The target is an odorant binding protein from Ditrysia, or possibly one domain of it: MTRQQLKNSGKLMKKSCMPKNDVTEDDVGQIEQGKFLENRNVMCYIACIYTMTQVVKNNKLSYDAVIKQVDVMFPAEMRDAVKAAATYCKDVAKKYKDLCEASYWTAKCMYDFDAVNFVFP

The starting binder is a nanobody, numbered sequentially along its chain: QVQLQESGGGLVQAGGSLRLSCAASGNTSSIRTMGWYRQAPGKEREFVAAINDKGGTPYADSVKGRFTISRDNAKNTVYLQMNSLKPEDTAVYYCASLSLGYWGQGTQVTVSS

The two are predicted to dock like this:
Amino acid sequence: MTRQQLKNSGKLMKKSCMPKNDVTEDDVGQIEQGKFLENRNVMCYIACIYTMTQVVKNNKLSYDAVIKQVDVMFPAEMRDAVKAAATYCKDVAKKYKDLCEASYWTAKCMYDFDAVNFVFP
Amino acid sequence: QVQLQESGGGLVQAGGSLRLSCAASGNTSSIRTMGWYRQAPGKEREFVAAINDKGGTPYADSVKGRFTISRDNAKNTVYLQMNSLKPEDTAVYYCASLSLGYWGQGTQVTVSS
């Protein structure tokens, strides 16, 4: 995808996941800039986005699916950086049985590793 | 613009060690995450290790525990210490600036059995 196509796809996912998880723009609108509220609805919003991007398998984040989806979704120039962040954070989800918590802490880990290449709707 | 130059490759026996260096020059103030990739003949380029500006170091499973990435920001240089080398580690090793998309020209590492 191009950067614009990635942003457009994100807007559609956001419109679906916000009402489903009872979150406002104030709650989730700055996740890409590092505003990670420790609120369960926000965590489940993040899980909703990951589910829509097909990186959740059997109700768990899949590292292999993340790596495959980076090649599908991201511009070629971002792929190596995003994959490096995913690799750094690959074991974060294993600490949590709950998908919402696993998704939240994985996304935050990826932001903390490389904020410049962190994209989230 | 950034230029990346690898050095330290060579021929080494299995079980041996090498230290690769990657010197960055040019407008280096924008460099954040640096990485090492490798490509064996007939294979796709694969990730080896990276280091961000906070010391975070992801490794490929195939090298974890044997390779160590580090950086010296004063010298604008990234290092790859490669220990317990195996014939499967034979490849051209490339340095990259992951956030900027710059690549070095590569250095050959050959591990003899």
């Amino acid at each position: 995808m191009t950067r614009q196509q990635l942003k457009n796809s994100g807007k559609l996912m956001k419109k679906s996941c916000m009402p489903k998880n009872d979150v406002t723009e104030d709650d989730v609108g700055q996740i890409e800039q590092g505003k990670f509220l420790e609120n369960r609805n926000v965590m489940c919003y993040i899980a909703c986005i990951y589910t829509m991007t097909q990186v959740v398998k059997n109700n768990k984040l899949s590292y292999d699916a993340v790596i495959k989806q980076v090649d599908v979704m991201f511009p070629a120039e971002m792929r190596d950086a995003v994959k490096a962040a995913a690799t750094y954070c690959k074991d974060v989800a294993k600490k949590y049985k709950d998908l919402c918590e696993a998704s939240y802490w994985t996304a935050k880990c990826m932001y903390d590793f490389d904020a410049v290449n962190f994209v989230f709707p | 613009q950034v230029q990346l130059q690898e050095s330290g490759g060579g021929l080494v026996q299995a079980g041996g060690s090498l230290r690769l260096s990657c010197a960055a020059s040019g407008n280096t103030s924008s460099i954040r995450t640096m990485g090492w990739y490798r490509q064996a003949p007939g294979k796709e380029r694969e990730f080896v290790a990276a280091i961000n500006d906070k010391g975070g170091t992801p490794y490929a499973d195939s090298v974890k525990g044997r390779f160590t990435i580090s950086r010296d920001n004063a010298k604008n240089t990234v290092y790859l210490q490669m220990n317990s080398l195996k014939p499967e580690d034979t490849a051209v090793y490339y340095c990259a600036s992951l956030s900027l998309g710059y690549w070095g020209q590569g250095t050959q590492v050959t591990v003899s059995s």

All structures and outcomes here come from computation, and none has been measured.

## Step 1: N52S, G56R and G101S

In the binder's CDR2, Asn52 rests against the target's Phe113 and hydrogen-bonds to its backbone, while Gly56 grazes Tyr88 and Phe113. Gly101, in CDR3, has no steady partner. Relative to the starting design, our first baseline, N52S, G56R and G101S make the nanobody a much poorer predicted binder.

Arg56 lies against both target rings, and Ser101 bonds to the backbone of the target's Glu77. However, the shorter Ser52 loses its hydrogen bond, as does the binder's Lys54 with the target's Asp112 backbone. These losses may outweigh the gains, and the baseline stays.

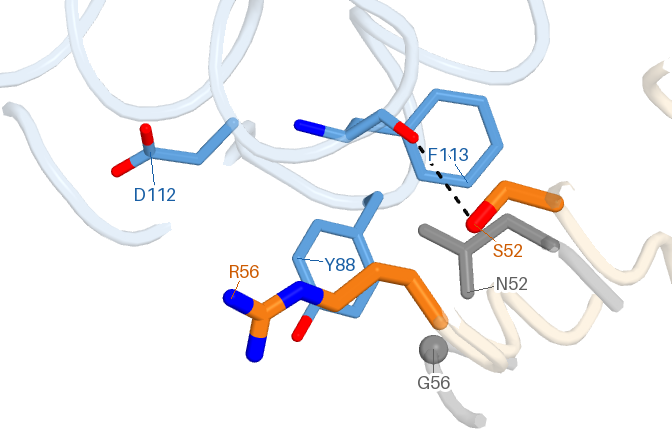
G56R and N52S near the target's Tyr88, Asp112 and Phe113, with old side chains gray, new ones orange and target residues blue. Each close-up shows one of several predicted models, with close polar atoms joined by dashes; the text follows the consensus of the predictions, so the two can differ.

## Step 2: G56M, P58R and L98A

Alongside G56M, P58R replaces a CDR2 proline nestled among the target's Ala84, Thr87, Tyr88 and Phe113. L98A trims a CDR3 leucine that covers the target's Asp80 and Ala81. Together, these mutations strongly disfavor predicted binding.

The variant cannot be placed reliably and is dropped. Arginine may crowd the proline's site, while alanine offers little of leucine's nonpolar surface.

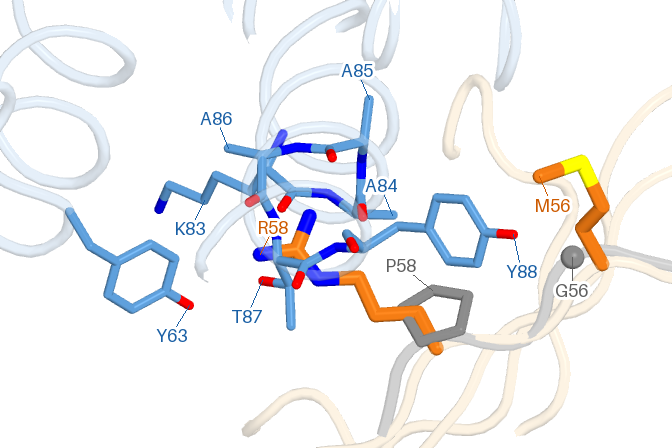
P58R and G56M, overlaid on the baseline pose, near the target's Ala84, Thr87 and Tyr88.

## Step 3: T57N and S99F

The binder's Thr57 only brushes the target's Tyr88, and Ser99 in CDR3 only brushes Asn117. Given T57N and S99F, the binder is predicted to bind much worse.

No dependable pose emerges, and the baseline holds. Such faint original contacts do not explain so large a loss.

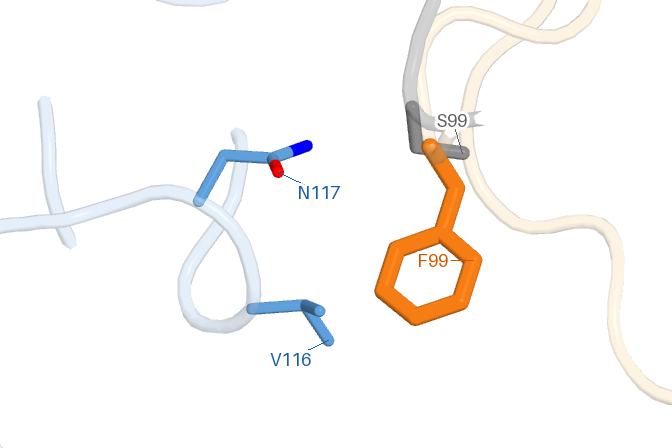
S99F beside the target's Val116 and Asn117.

## Step 4: N52D and Y59M

N52D puts a negative charge on the binder residue that bonds to the target's Phe113 backbone. Y59M replaces a CDR2 tyrosine at the fringe of the target's Thr87. Compared with the baseline, the pair yields a far poorer predicted binder.

The binding position becomes uncertain, and both mutations are discarded. Aspartate has asparagine's shape but no side-chain hydrogen bond donor, and the target's nearby Asp112 could repel it.

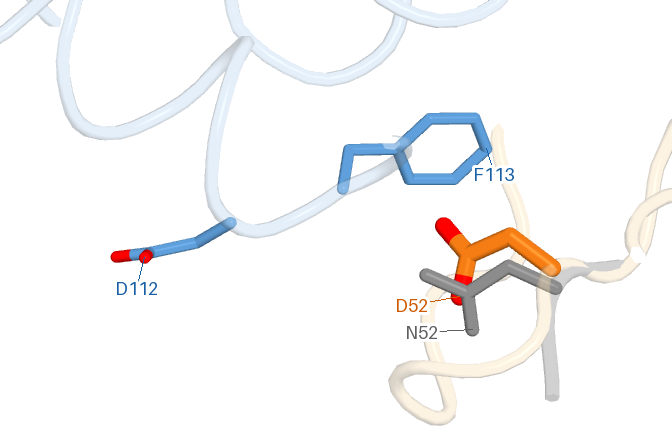
N52D, overlaid on the baseline pose, with the target's Asp112 and Phe113.

## Step 5: T33L, K54D and L98F

The binder's Thr33, in CDR1, leans on the target's Phe113. Lys54 bonds to the target's Asp112 backbone, and Leu98 covers Asp80 and Ala81. The combination of T33L, K54D and L98F weighs heavily against predicted binding.

With no reliable pose, blame is hard to assign, though K54D reverses a charge beside an acidic part of the target. The baseline is unchanged.

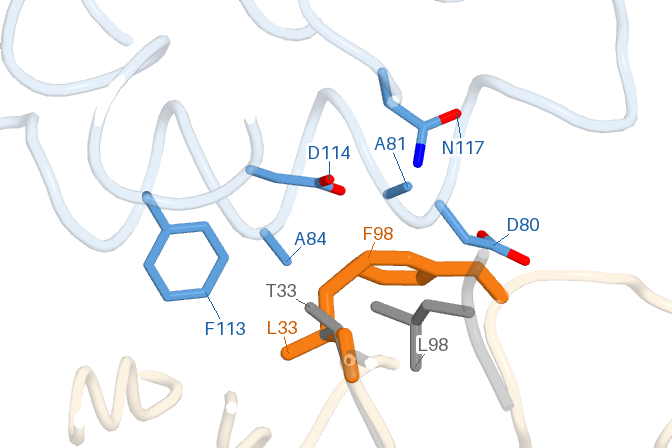
L98F and T33L, overlaid on the baseline pose, near the target's Asp80, Ala81 and Phe113.

## Step 6: G56I and Y59Q

The binder's Gly56 and Tyr59 make only glancing contacts, the first with the target's Tyr88 and Phe113 and the second with Thr87. With G56I and Y59Q, the binder is expected to bind far worse.

The model finds no convincing placement, so neither is kept. Isoleucine branches close to the backbone and may strain a loop shaped around glycine.

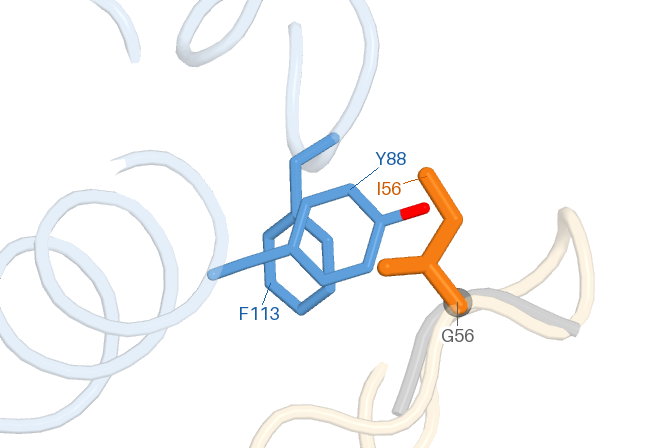
G56I, overlaid on the baseline pose, beside the target's Tyr88 and Phe113.

## Step 7: P58Y and L98F

P58Y and L98F bring aromatic rings to two binder sites that meet the same target helix, Pro58 around Ala84 and Thr87, and Leu98 at Asp80 and Ala81. Against the baseline, the result is a much weaker predicted binder.

Its pose is unresolved, and it is set aside. The existing side chains already reach the helix, so larger ones may push the partners apart.

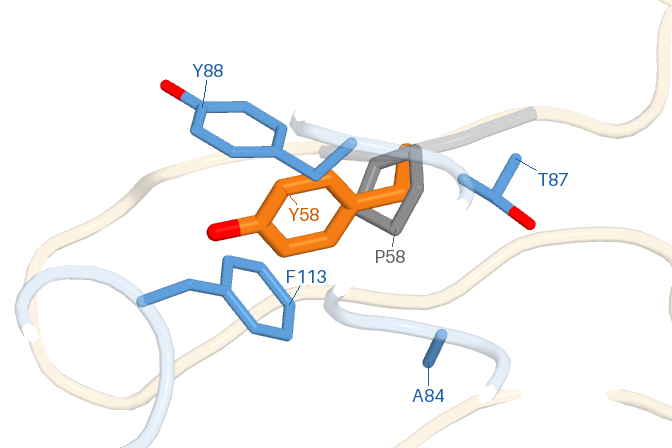
P58Y, overlaid on the baseline pose, among the target's Ala84, Thr87, Tyr88 and Phe113.

## Step 8: G56S and L98Y

G56S adds a small polar side chain where the binder skims the target's Tyr88 and Phe113. L98Y replaces the leucine over the target's Asp80 and Ala81. These mutations sharply disfavor modelled binding.

Again the placement is unreliable and the baseline stands. Position 98 has now appeared in losing variants with both smaller and larger residues, hinting that leucine's shape matters.

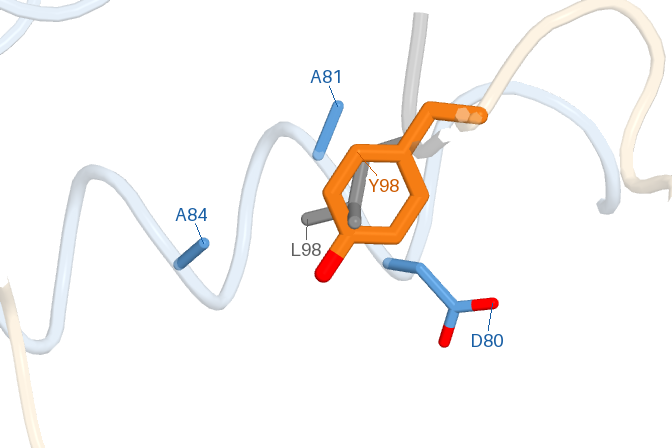
L98Y, overlaid on the baseline pose, facing the target's Asp80, Ala81 and Ala84.

## Step 9: T33L, G56Y and P58A

The binder's Thr33, Gly56 and Pro58 all border the target's Phe113, with the latter two also meeting Tyr88. Given T33L, G56Y and P58A, the binder is predicted to bind better, and all three enter the baseline.

Leu33 reaches the target's Ala81 as well as Phe113, and Tyr56 settles against Tyr88 and Phe113. Ala58 keeps Thr87 and Tyr88 but releases Ala84 and Phe113. The binder's framework Arg45 gains a salt bridge to the target's Asp80, while Lys54 loses its hydrogen bond. Fuller coverage of the two target rings plausibly helps, though no mutation can be credited alone. T33L also appeared in step 5, showing how much companion mutations matter.

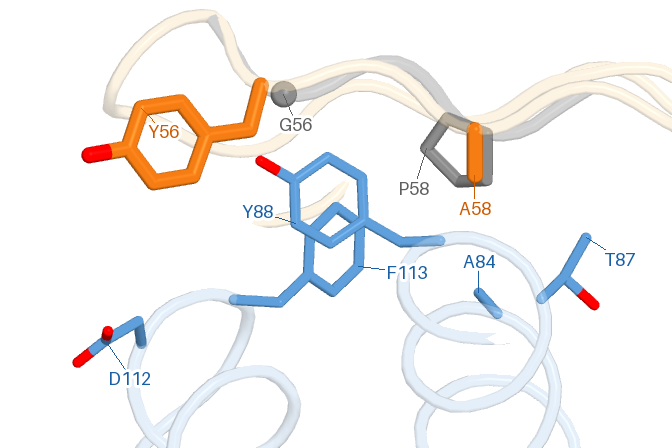
P58A and G56Y near the target's Thr87, Tyr88 and Phe113.

## Step 10: Y56K, Y59R and L98P

The binder's Tyr56 now covers the target's Tyr88 and Phe113, Tyr59 grazes Thr87, and Leu98 spans Asp80 and Ala81. Relative to the new baseline, Y56K, Y59R and L98P produce a far poorer predicted binder.

Lys56 still meets both rings and Arg59 remains peripheral, but Pro98 loses Ala81, and the binder's Arg32 slips off the target's Val116. Proline may distort CDR3, and flexible lysine may cover the rings less well. None is retained.

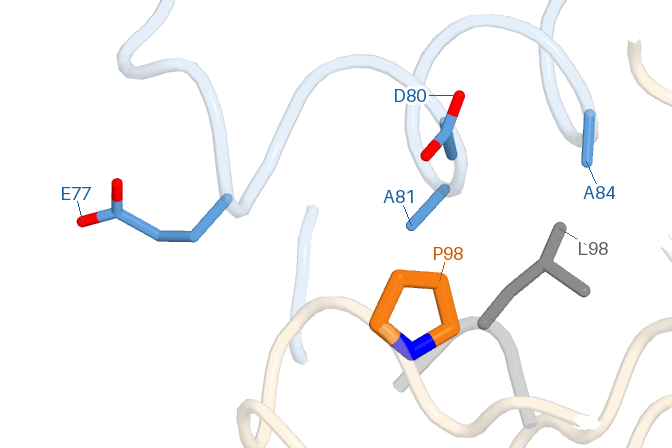
L98P beside the target's Asp80 and Ala81.

## Step 11: R32N and K54Y

Arg32, in the binder's CDR1, forms a salt bridge with the target's Asp114 and rests on Val116. Lys54 now only skims the target's Asp112. Introducing R32N and K54Y strongly disfavors predicted binding.

No trustworthy pose remains, and the baseline holds. Removing two positive charges beside these aspartates probably weakens electrostatic attraction.

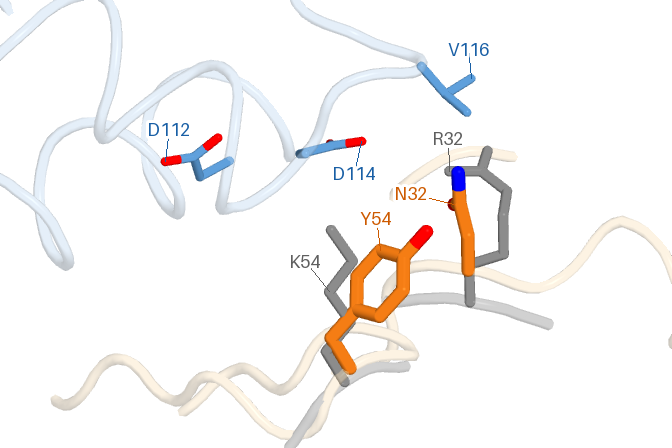
R32N and K54Y near the target's Asp112, Asp114 and Val116.

## Step 12: R32K and L98V

R32K keeps the binder's positive charge opposite the target's Asp114, and L98V keeps a nonpolar residue over Asp80 and Ala81. With these mutations, the binder is expected to bind much worse.

The variant has no clear placement and is dropped. Conservative swaps still change geometry: lysine lacks arginine's broad hydrogen-bonding group, and valine may fall short of the helix.

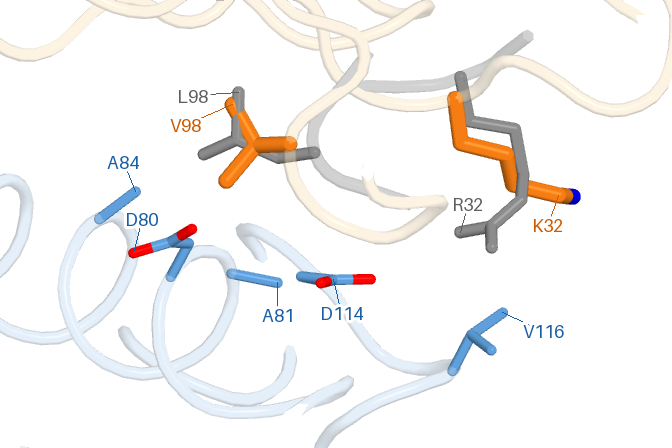
L98V and R32K, overlaid on the baseline pose, near the target's Asp80, Ala81, Asp114 and Val116.

## Step 13: L33F, N52D and Y56F

The binder's Leu33, Asn52 and Tyr56 surround the target's Phe113, with Asn52 bonding to its backbone. Compared with the baseline, L33F, N52D and Y56F give a much poorer predicted binder.

The pose is uncertain, and the set is rejected. N52D is a suspect, as in step 4, although Phe33 could also crowd the site.

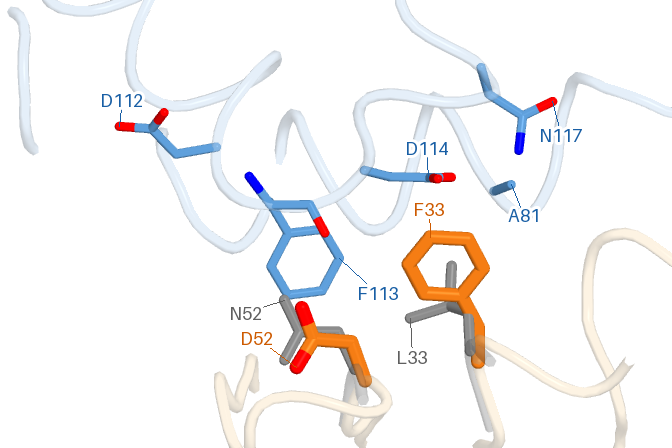
L33F and N52D, overlaid on the baseline pose, around the target's Ala81, Asp112 and Phe113.

## Step 14: Y59H and S99H

The binder's Tyr59 lightly touches the target's Thr87, and Ser99 has no lasting contact in this baseline. Together, Y59H and S99H favor predicted binding, and both are carried forward.

His99 hydrogen-bonds to the target's Asp114 and lies against both it and Val116, while the binder's Arg32 gives up its Val116 contact. His59 stays marginal. The compact, polar ring at 99 is the likelier contributor, though it is not tested alone.

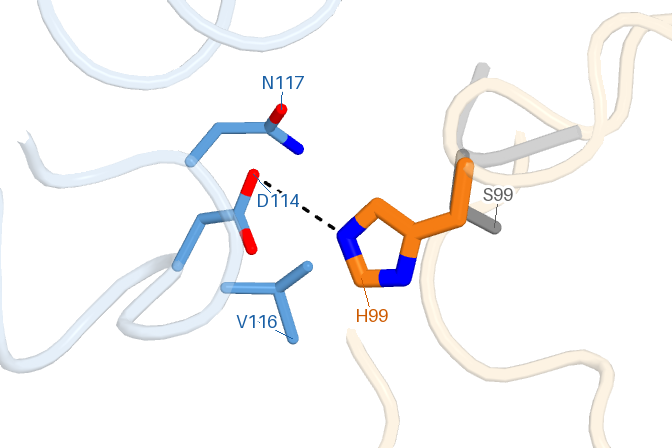
S99H beside the target's Asp114, Val116 and Asn117.

## Step 15: T57I and H99Y

The binder's Thr57 sits at the edge of the target's Tyr88, while His99 engages Asp114 and Val116. If given T57I and H99Y, the binder is predicted to bind far worse.

Tyr99 keeps histidine's contacts, including a hydrogen bond, and Ile57 merely grazes the target's Tyr88 and Phe113. The contacts do not explain the drop. The baseline stays.

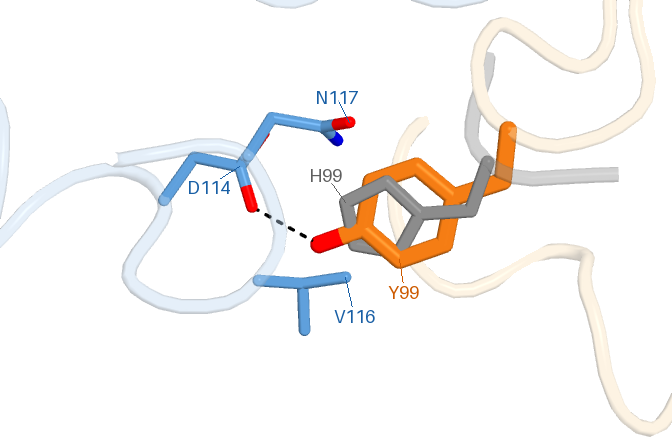
H99Y with the target's Asp114, Val116 and Asn117.

## Step 16: N52M and Y56R

The binder's Asn52 bonds to the target's Phe113 backbone, and Tyr56 lies against that residue's ring and Tyr88. Relative to the baseline, N52M and Y56R make a far weaker predicted binder.

The variant cannot be positioned with confidence and is discarded. Methionine cannot reproduce the amide's hydrogen bond, and arginine brings charge to a largely nonpolar patch.

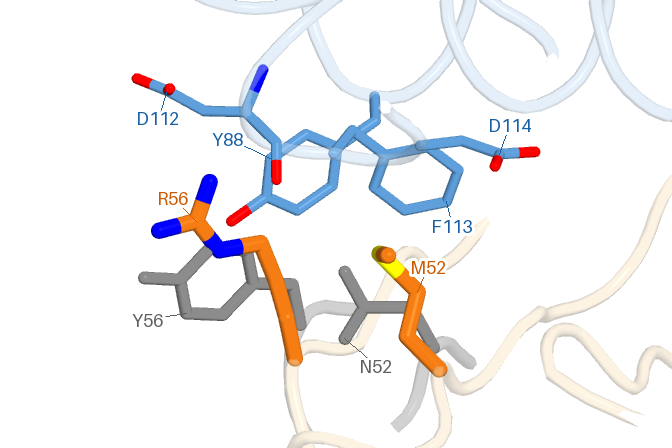
Y56R and N52M near the target's Tyr88, Asp112 and Phe113.

## Step 17: Y56F and L100N

Y56F removes the hydroxyl from the binder ring covering the target's Tyr88 and Phe113. L100N replaces a CDR3 leucine with no steady target contact. The pair favors computed binding and joins the baseline.

Phe56 keeps both partners, and Asn100 finds none, so the contacts leave the gain unexplained. The hydroxyl appears dispensable, which suggests that the loss in step 13 came from the other two mutations.

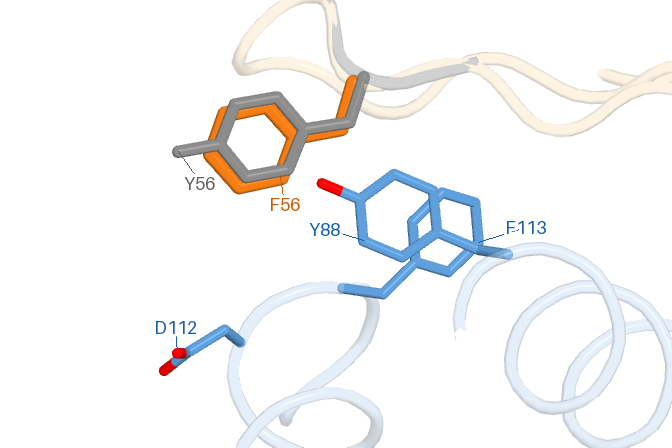
Y56F beside the target's Tyr88, Asp112 and Phe113.

## Step 18: A58L and L98N

The binder's Ala58 sits against the target's Thr87 and Tyr88, and Leu98 against Asp80 and Ala81. With A58L and L98N, the binder is expected to bind much worse.

No stable placement is found, and the baseline holds. Leucine may be too bulky at 58, as arginine and tyrosine may have been, while polar asparagine is a poor match for the target's Ala81.

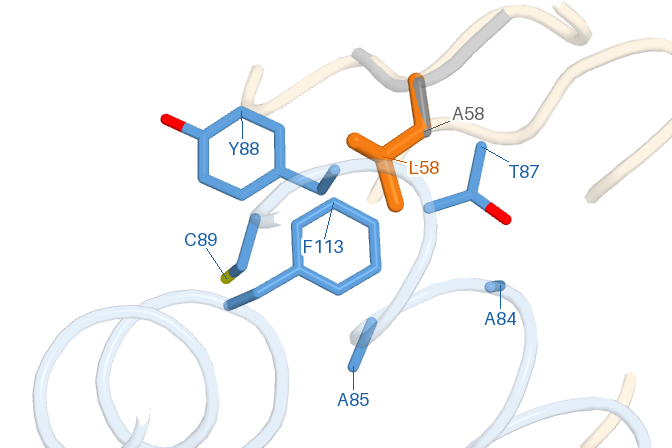
A58L, overlaid on the baseline pose, near the target's Ala84, Thr87 and Tyr88.

## Step 19: N52S and T57I

The binder's Asn52 still holds the target's Phe113 by packing and a backbone hydrogen bond, while Thr57 skims Tyr88 and Phe113. Against the baseline, N52S and T57I yield a far poorer predicted binder.

Ser52 loses the bond and most of its contact, while Ile57 remains peripheral. The binder's Phe56 gains contact with the target's Asp112, evidently without compensating. The lost bond echoes step 1, but T57I also featured in step 15, so either mutation could be responsible. Neither is kept.

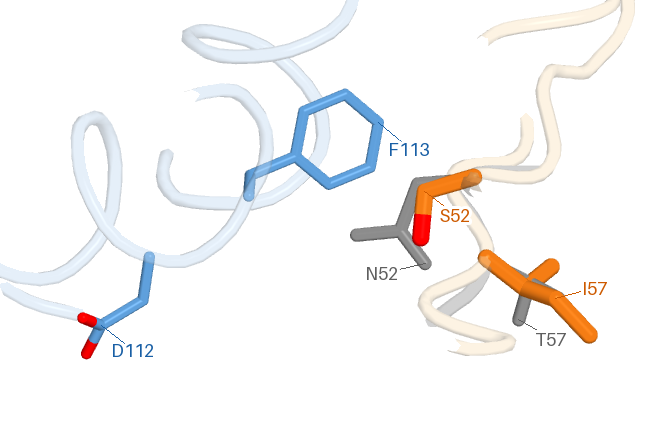
N52S and T57I near the target's Asp112 and Phe113.

## What the target wants

The best design comes from step 17 and carries T33L, G56F, P58A, Y59H, S99H and L100N. It has a confidently modelled interface and is predicted to bind far better than the starting nanobody.

Its sequence is: QVQLQESGGGLVQAGGSLRLSCAASGNTSSIRLMGWYRQAPGKEREFVAAINDKGFTAHADSVKGRFTISRDNAKNTVYLQMNSLKPEDTAVYYCASLHNGYWGQGTQVTVSS

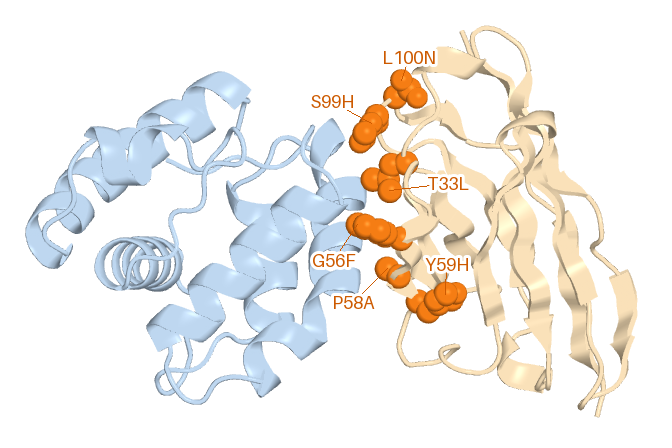
The final complex, with the target pale blue, the binder pale orange and side chains that differ from the start as orange spheres.

The predictions favor a binder that surrounds the target's Phe113 and neighboring Tyr88. Leucine at binder position 33 and an aromatic ring at 56 supply nonpolar cover, while Asn52 bonds to the Phe113 backbone. Position 58 seems to need a small side chain against the target's Thr87 and Tyr88.

Along the same target helix, the predictions favor keeping the binder's Leu98 over Asp80 and Ala81. The nanobody framework contributes too: Tyr37 meets the target's Asp80, Phe47 meets Ala84 and Thr87, and Arg45 and Asp61 form salt bridges with Asp80 and Lys90, respectively. At the target's Asp114 and Val116 loop, the favored partner is histidine at binder position 99.

The predictions argue against replacing the binder's Asn52 or Leu98, adding bulk at 58, or placing acidic residues near the target's Asp112. Variants that alter the binder's Arg32 or Thr57 also fare badly, although neither is a main contact in the final model. Because every mutation is tested alongside others, these preferences remain inferences from combinations.